Engineer: The target is methylmalonyl-CoA epimerase from a Euryarchaeota archaeon: MNEKNVEIDHIGIATKDIDQSSFFWEKIGFIKDYEDEIVEEQGVKVRYFSSTNKKSSAKIELLEPTGEETPIGKFLSKYGPGIQQLCLKVNNLEELLADLIESGVELIDEVPKIGSHGSKIAFVHPRSTGGVLVELTEY

The starting minibinder is: MKRYRSYIFLSQFKDPDELLEYLKKKYPDVNFSVEPGEMDEEVVVTFEVPKGAYEAAIEIHSTIRDQDSGERYLYR

Computed backbone of the complex, before any changes:
């Protein structure tokens, strides 16, 4: 393994009311990055917040479902509002996955799934992380 | 041969046997098994490819992940 260059990319938070949930993040100093994004194929509205601190690149990602029968809608029904996932930005995802498997880490994706912009993505099973769904992403 | 596992939540198939038959039809030369996961409606799909056939593993895994409901493992 070359240098481990792991960073928190974002924390995804499922919410029933994106405007109400945004109040806290704005109040403590986060800035909304973009216009809200509607991801039609997933039935979700996404809002990103970034810190104004140049040393901090991690984002808050709020996820509001467009309907009850959507993925996030089902998540909220089963698990309630809260952190849906923690995304870590990594290098050399293929090599990392092989090392994790060899070490006994349980992976949702033992090989990457390719994202729409060519990113490589793999989830770590919550059993191996102390209950947190972790996404590993190489851009 | 190298073995891989994929975790999904079923949405398109009523039970794991239907998923298994779908996968066997699409990849008749690949050895699949489907077992229950720890969570309700979660299943674990195991498949094997020749050692070094990593791109085939990515394709097969992507096909399996396409069957996921997205309710837990939301693709971004």
């Amino acid at each position: 393994m070359n240098e481990k260059n792991v960073e928190i990319d974002h924390i995804g938070i499922a919410t029933k009311d994106i405007d109400q949930s945004s109040f806290f993040w704005e109040k403590i100093g986060f800035i909304k990055d973009y216009e809200d994004e509607i991801v039609e194929e997933q039935g979700v509205k996404v809002r990103y917040f970034s810190s104004t601190n140049k040393k901090s690149s991690a984002k808050i990602e709020l996820l509001e479902p467009t309907g009850e029968e959507t993925p996030i809608g089902k998540f909220l029904s089963k698990y309630g509002p809260g952190i849906q996932q923690l995304c870590l930005k990594v290098n050399n995802l293929e090599e990392l996955l092989a090392d994790l498997i060899e070490s006994g880490v349980e992976l949702i994706d033992e090989v990457p799934k390719i994202g729409s912009h060519g990113s490589k993505i793999a989830f770590v099973h919550p059993r191996s992380t102390g209950g947190v769904l972790v996404e590993l992403t190489e851009y | 041969m190298k073995r891989y596992r994929s975790y999904i939540f079923l949405s398109q198939f009523k039970d794991p046997d239907e998923l298994l038959e779908y996968l066997k039809k699409k990849y008749p030369d690949v050895n699949f098994s489907v077992e229950p996961g720890e969570m309700d409606e979660e299943v674990v799909v195991t498949f094997e490819v020749p050692k070094g056939a990593y791109e085939a593993a990515i394709e097969i895994h992507s096909t399996i992940r396409d069957q996921d409901s997205g309710e837990r493992y939301l693709y971004r």

Analyst: Every structure and binding effect here is a model prediction, and experiments might show otherwise.

Engineer: What does H61N, in the binder's second helix, do?

Analyst: It is predicted to improve binding greatly and becomes the reference. The starting design has no reliable placement, whereas N61 hydrogen-bonds to target D109 and the backbone of V111 and P112. A compact amide, able to donate and accept hydrogen bonds, seems well suited to this exposed backbone.

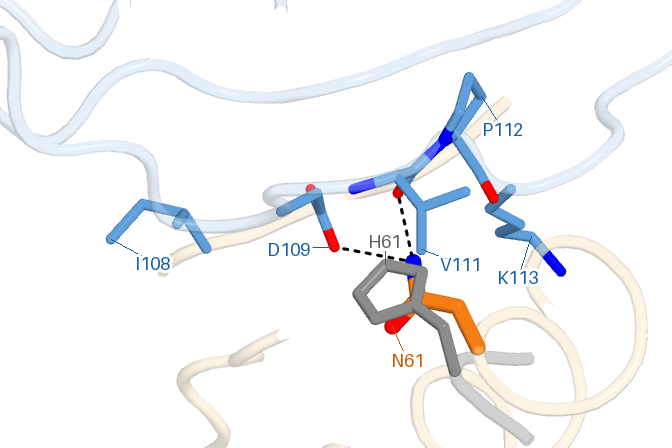
H61N near target D109, V111 and P112, with the old side chain gray, the new one orange and target residues blue. Each close-up shows one of several predicted models, with close polar atoms joined by dashes; a bond that most other predictions lack is treated as absent in the text.

Engineer: And F9D/Y54H?

Analyst: That mutant scores far below the reference. Position 9, on the first strand, makes no consistent target contact either way. In the second helix, Y54 lies against target E94, V111 and P112, while histidine only grazes E94. That lost coverage may matter, though a charge at 9 could also disturb the fold.

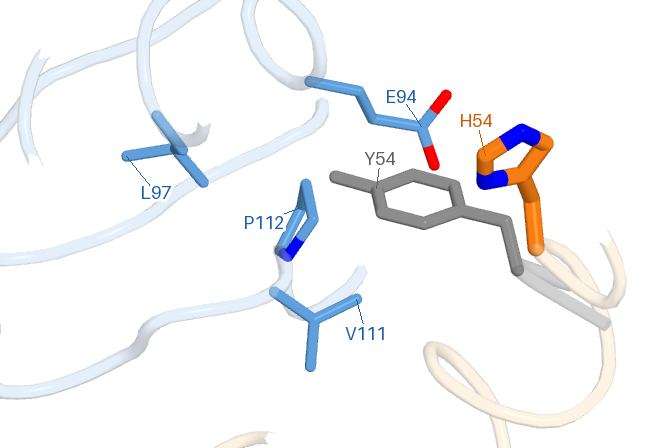
Y54H beside target E94, V111 and P112.

Engineer: What about Y7A on the first strand?

Analyst: The prediction is essentially unchanged, so the reference stays. Alanine gives up the ring's contacts with target I108 and H125 but keeps the backbone hydrogen bond to I108, suggesting the ring is dispensable.

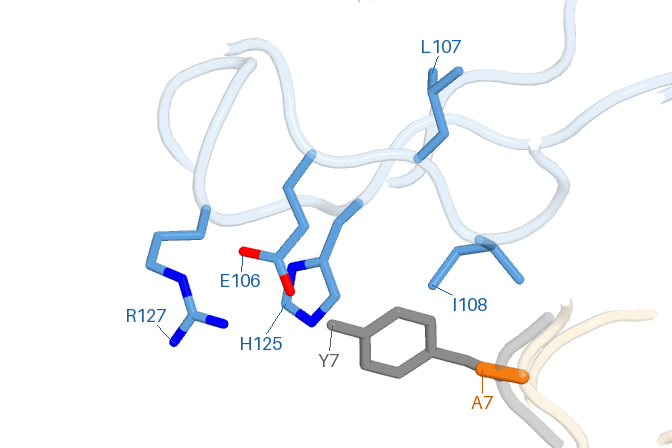
Y7A near target I108 and H125.

Engineer: How does N61H/E71S fare?

Analyst: It comes out far behind in the prediction. Histidine still bonds to target D109 but loses the backbone bonds to V111 and P112. In the binder's tail loop, serine gives up E71's salt bridge to target K78. Both could hurt, and the first agrees with the earlier gain from asparagine.

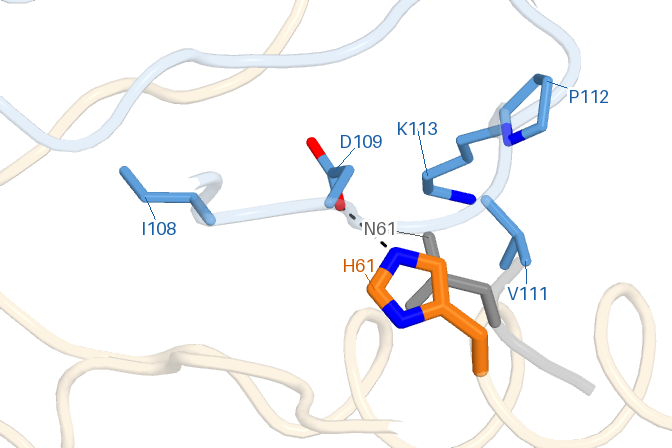
N61H beside target D109, V111 and P112.

Engineer: What happens with S62T in the second helix?

Analyst: The calculation favors it, making it the new reference. Threonine keeps serine's hydrogen bond to the backbone of target I114 and adds contact with K113. Its extra methyl group probably supplies packing without sacrificing the hydroxyl.

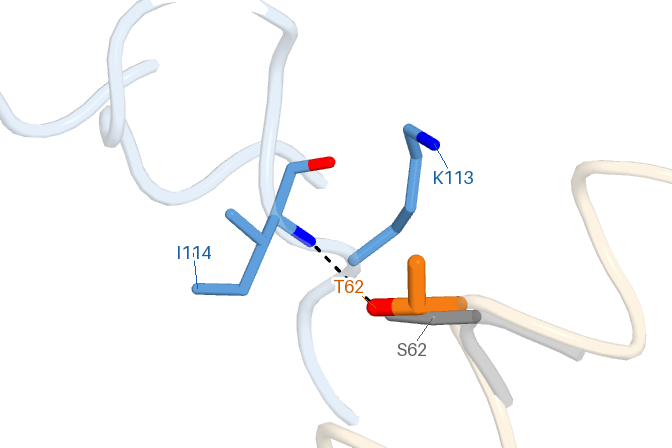
S62T next to target K113 and I114.

Engineer: And L74H in the tail?

Analyst: It scores about level and is not kept. Leucine touches target Q42 and I72, with a backbone bond to Q85; histidine touches Q42 and F123 and moves that bond to Q42. Neighboring contacts come and go, apparently balancing out.

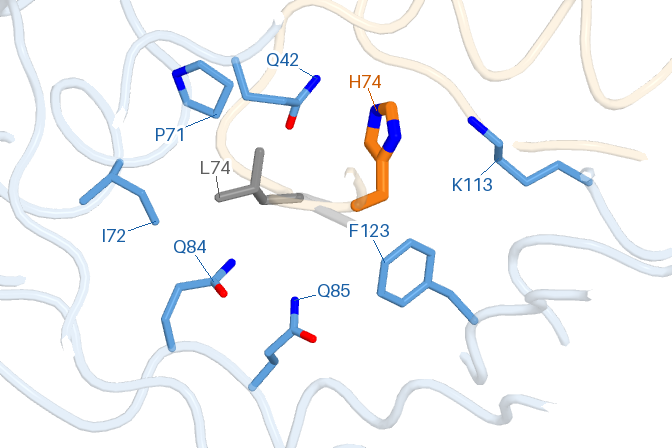
L74H among target Q42, I72, Q85 and F123.

Engineer: What of Y4F/E38H/R65L?

Analyst: This is expected to reduce affinity sharply. On the strand, F4 keeps tyrosine's contacts with target E110 and V111. Loop residue H38 bonds to target E106 but loses glutamate's salt bridge to R127, while helix residue L65 loses arginine's bridge to target D109. Removing two charge pairs is a plausible cause, though neither is tested alone.

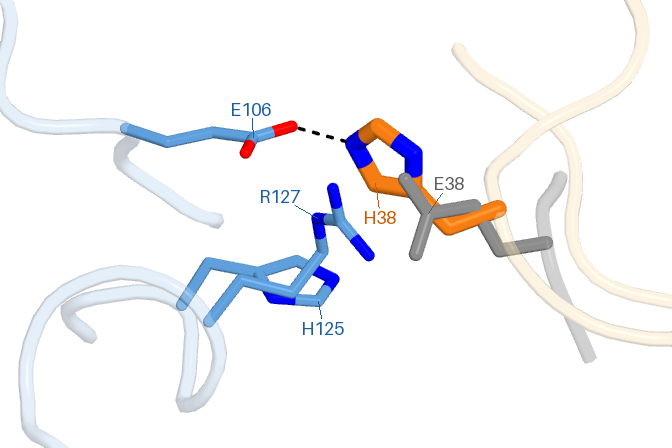
E38H near target E106, H125 and R127.

Engineer: How about Y4L/Y54R/A57W?

Analyst: The calculation strongly disfavors it and cannot place the binder reliably. In the reference, all three positions touch target V111. Tryptophan may crowd the space alanine occupies, and both tyrosine rings are gone, but the blame cannot be divided.

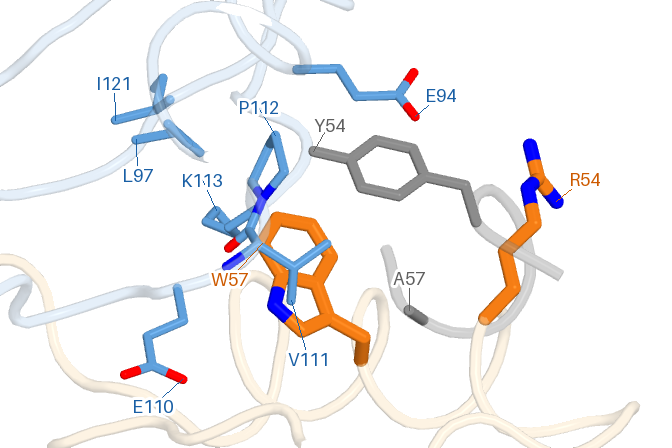
Y54R/A57W overlaid on the reference pose, near target E94, V111 and P112.

Engineer: And E38L/Y54F/A57V?

Analyst: This one scores far below the reference. L38 rests against target E106, H125 and R127 without the salt bridge. V57 still touches target V111, but F54 has no consistent contact, and binder I58 and N61 lose some of theirs. The helix seems less well seated, whether from the missing hydroxyl, the bulkier valine or the loop change.

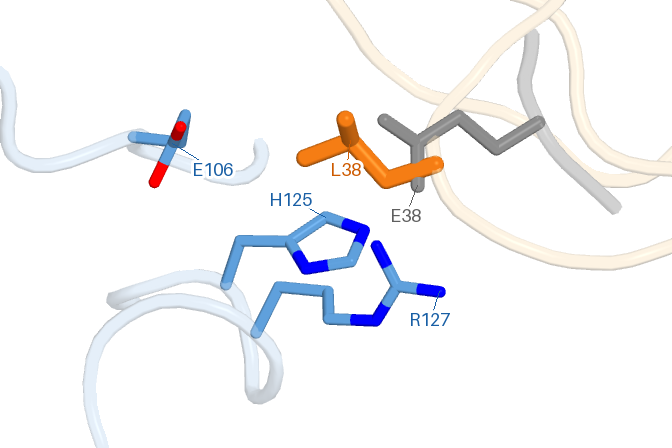
E38L beside target E106, H125 and R127.

Engineer: What does Y4G/R5Y do to the strand?

Analyst: It is predicted to impair binding severely, with no dependable pose. In the reference, Y4 covers target E110 and V111, and R5 pairs its backbone with E110. Glycine removes a side chain and adds flexibility, which could loosen that pairing, though R5Y may contribute.

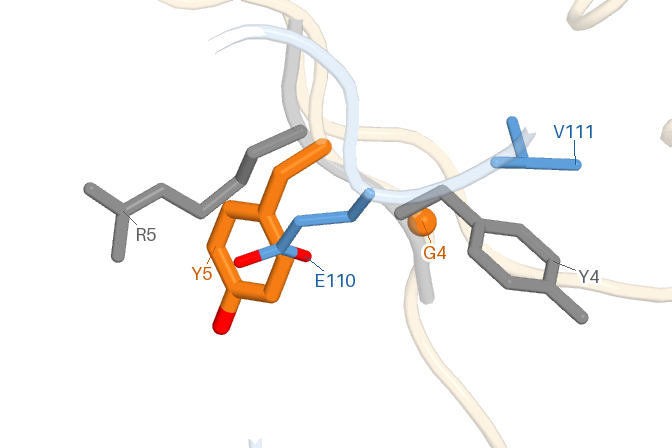
Y4G/R5Y overlaid on the reference pose, near target E110 and V111.

Engineer: What about S6A/E41R/R72N?

Analyst: The calculation finds little difference, and the reference stands. Strand residue 6 loses its hydrogen bond to target D109, and loop residue 41 has no lasting contact either way. In the tail, N72 trades a backbone bond to target Q84 for glancing contacts, including K78 and Y79. Neither lost bond appears essential.

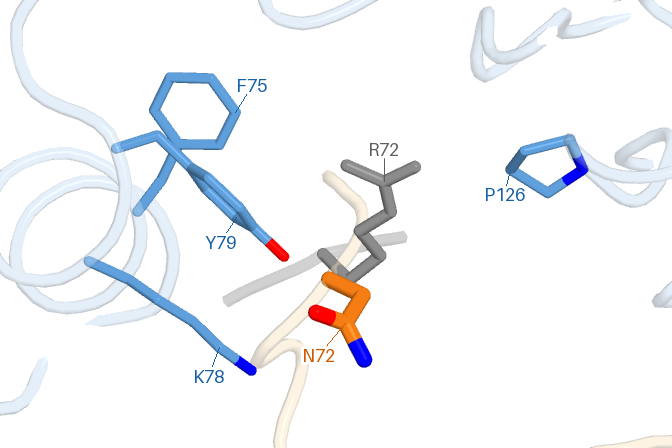
R72N near target F75, K78 and Y79.

Engineer: And R72P/L74E, both in the tail?

Analyst: That pair comes out ahead in the prediction and becomes the reference. P72 gives up the bond to target Q84 and nestles against K74, F75, K78 and Y79 on a target helix. Binder E74 exchanges leucine's contacts for a salt bridge with target K78. Proline may stiffen the tail while glutamate complements a lysine-rich surface, but the pose also shifts, so neither earns sole credit.

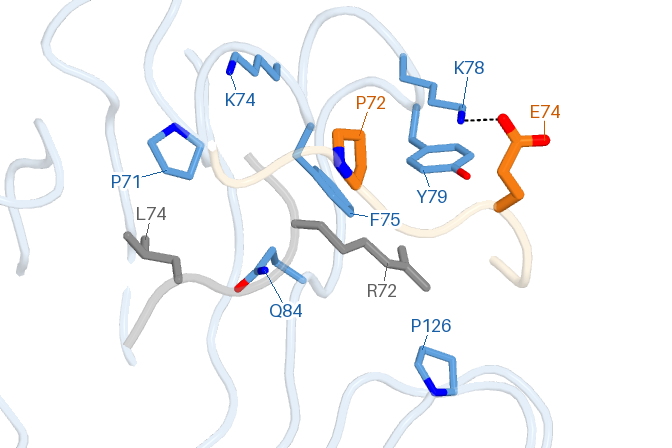
R72P/L74E beside target K74, F75, K78 and Y79.

Engineer: How does T62W do?

Analyst: It is expected to reduce affinity substantially. Tryptophan touches target K113 and I114 but lacks the backbone hydrogen bond that both serine and threonine make. Binder E55 and I58 also lose hold of target K120, suggesting the large ring displaces the helix.

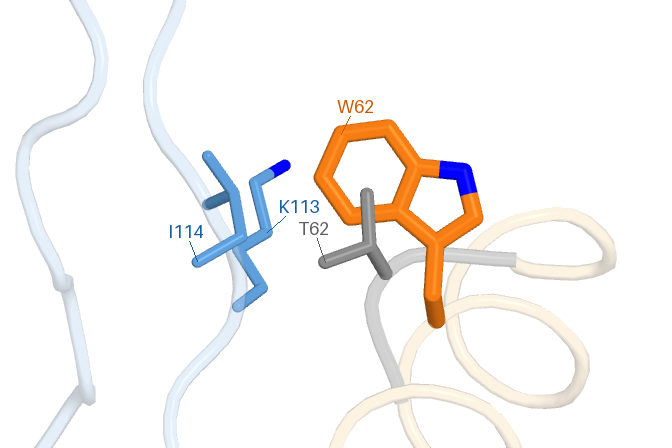
T62W next to target K113 and I114.

Engineer: What about Y7K/S69A/Y73F?

Analyst: It scores above the reference and replaces it. K7 keeps the backbone bond to target I108 and adds a salt bridge to E106. In the tail, A69 retains its backbone bond to target K74, and F73 keeps tyrosine's contacts with target I108, H125 and P126. The new charge pair is a likely contributor, although it is not isolated.

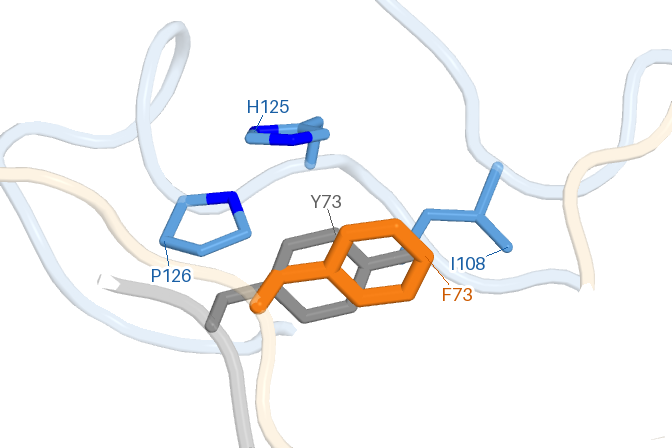
Y73F among target I108, H125 and P126.

Engineer: And I58F in the second helix?

Analyst: The calculation disfavors it heavily, and the binder loses any reliable placement. I58 fits against target P112, K113, I114 and K120. Phenylalanine is also hydrophobic, so its size and flat shape are probably the trouble.

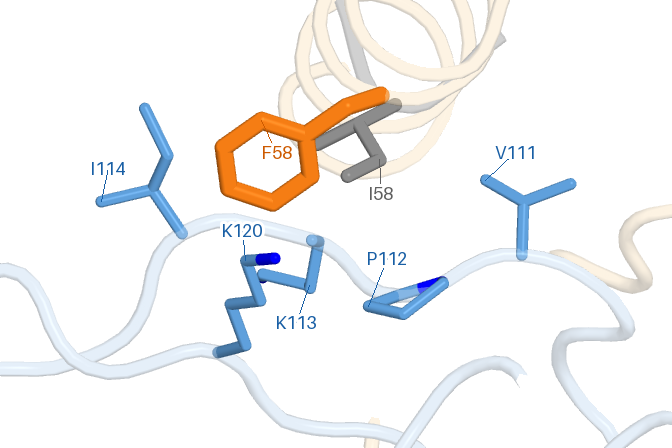
I58F near target P112, K113, I114 and K120.

Engineer: What does Y4F/R5Y/A69S give?

Analyst: It comes out behind in the prediction, with a shifted pose. F4 keeps its contacts. Y5 preserves the backbone pairing and reaches target L107, but loses arginine's salt bridge to E110. S69 bonds to target Q42 instead of K74, and binder E71 loses its bridge to that lysine. Those lost charge pairs may explain the drop.

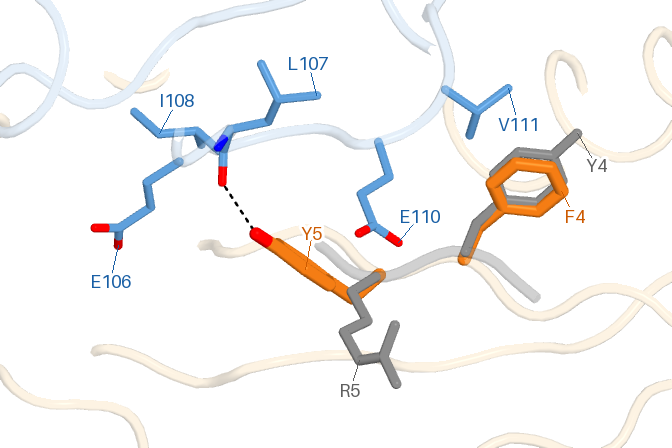
Y4F/R5Y near target L107, E110 and V111.

Engineer: Which design is best overall?

Analyst: The one carrying Y7K/H61N/S62T/S69A/R72P/Y73F/L74E, which scores far above the start and has a confidently predicted interface: MKRYRSKIFLSQFKDPDELLEYLKKKYPDVNFSVEPGEMDEEVVVTFEVPKGAYEAAIEINTTIRDQDAGEPFEYR

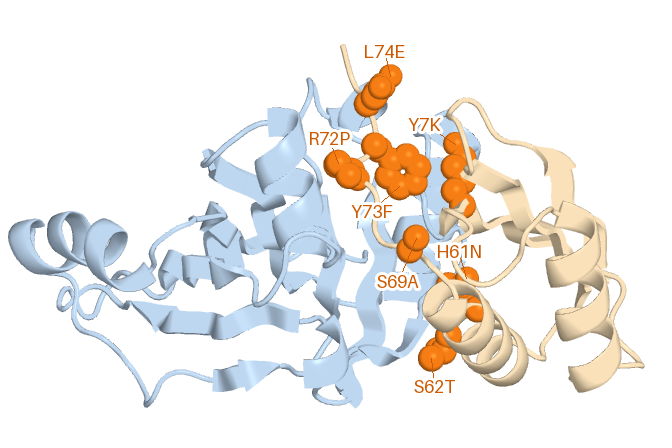
The whole final complex, with the target pale blue, the binder pale orange and side chains that differ from the start as orange spheres.

Engineer: So what does this target want from a binder?

Analyst: The predictions favor gripping target E106 through I114 with both a strand and a helix. On the binder's strand, that means an aromatic residue at 4, backbone pairing at 5 and 7, and positive side chains there facing target E110 and E106.

On the helix, single mutations give the clearest evidence: asparagine at 61 and threonine at 62 to bond with the target's backbone, and isoleucine at 58 for a close fit. Combined mutations more tentatively support Y54, a small residue at 57, R65 opposite target D109, and loop residue E38 opposite target R127.

In the tail, the favored arrangement sets P72 against the target helix, an aromatic ring at 73 near target I108 and P126, and glutamates at 71 and 74 opposite target K74 and K78. The calculations argue against large rings at 58 or 62, histidine at 61, and combinations that strip the tyrosine rings at 4 or 54 or break several salt bridges.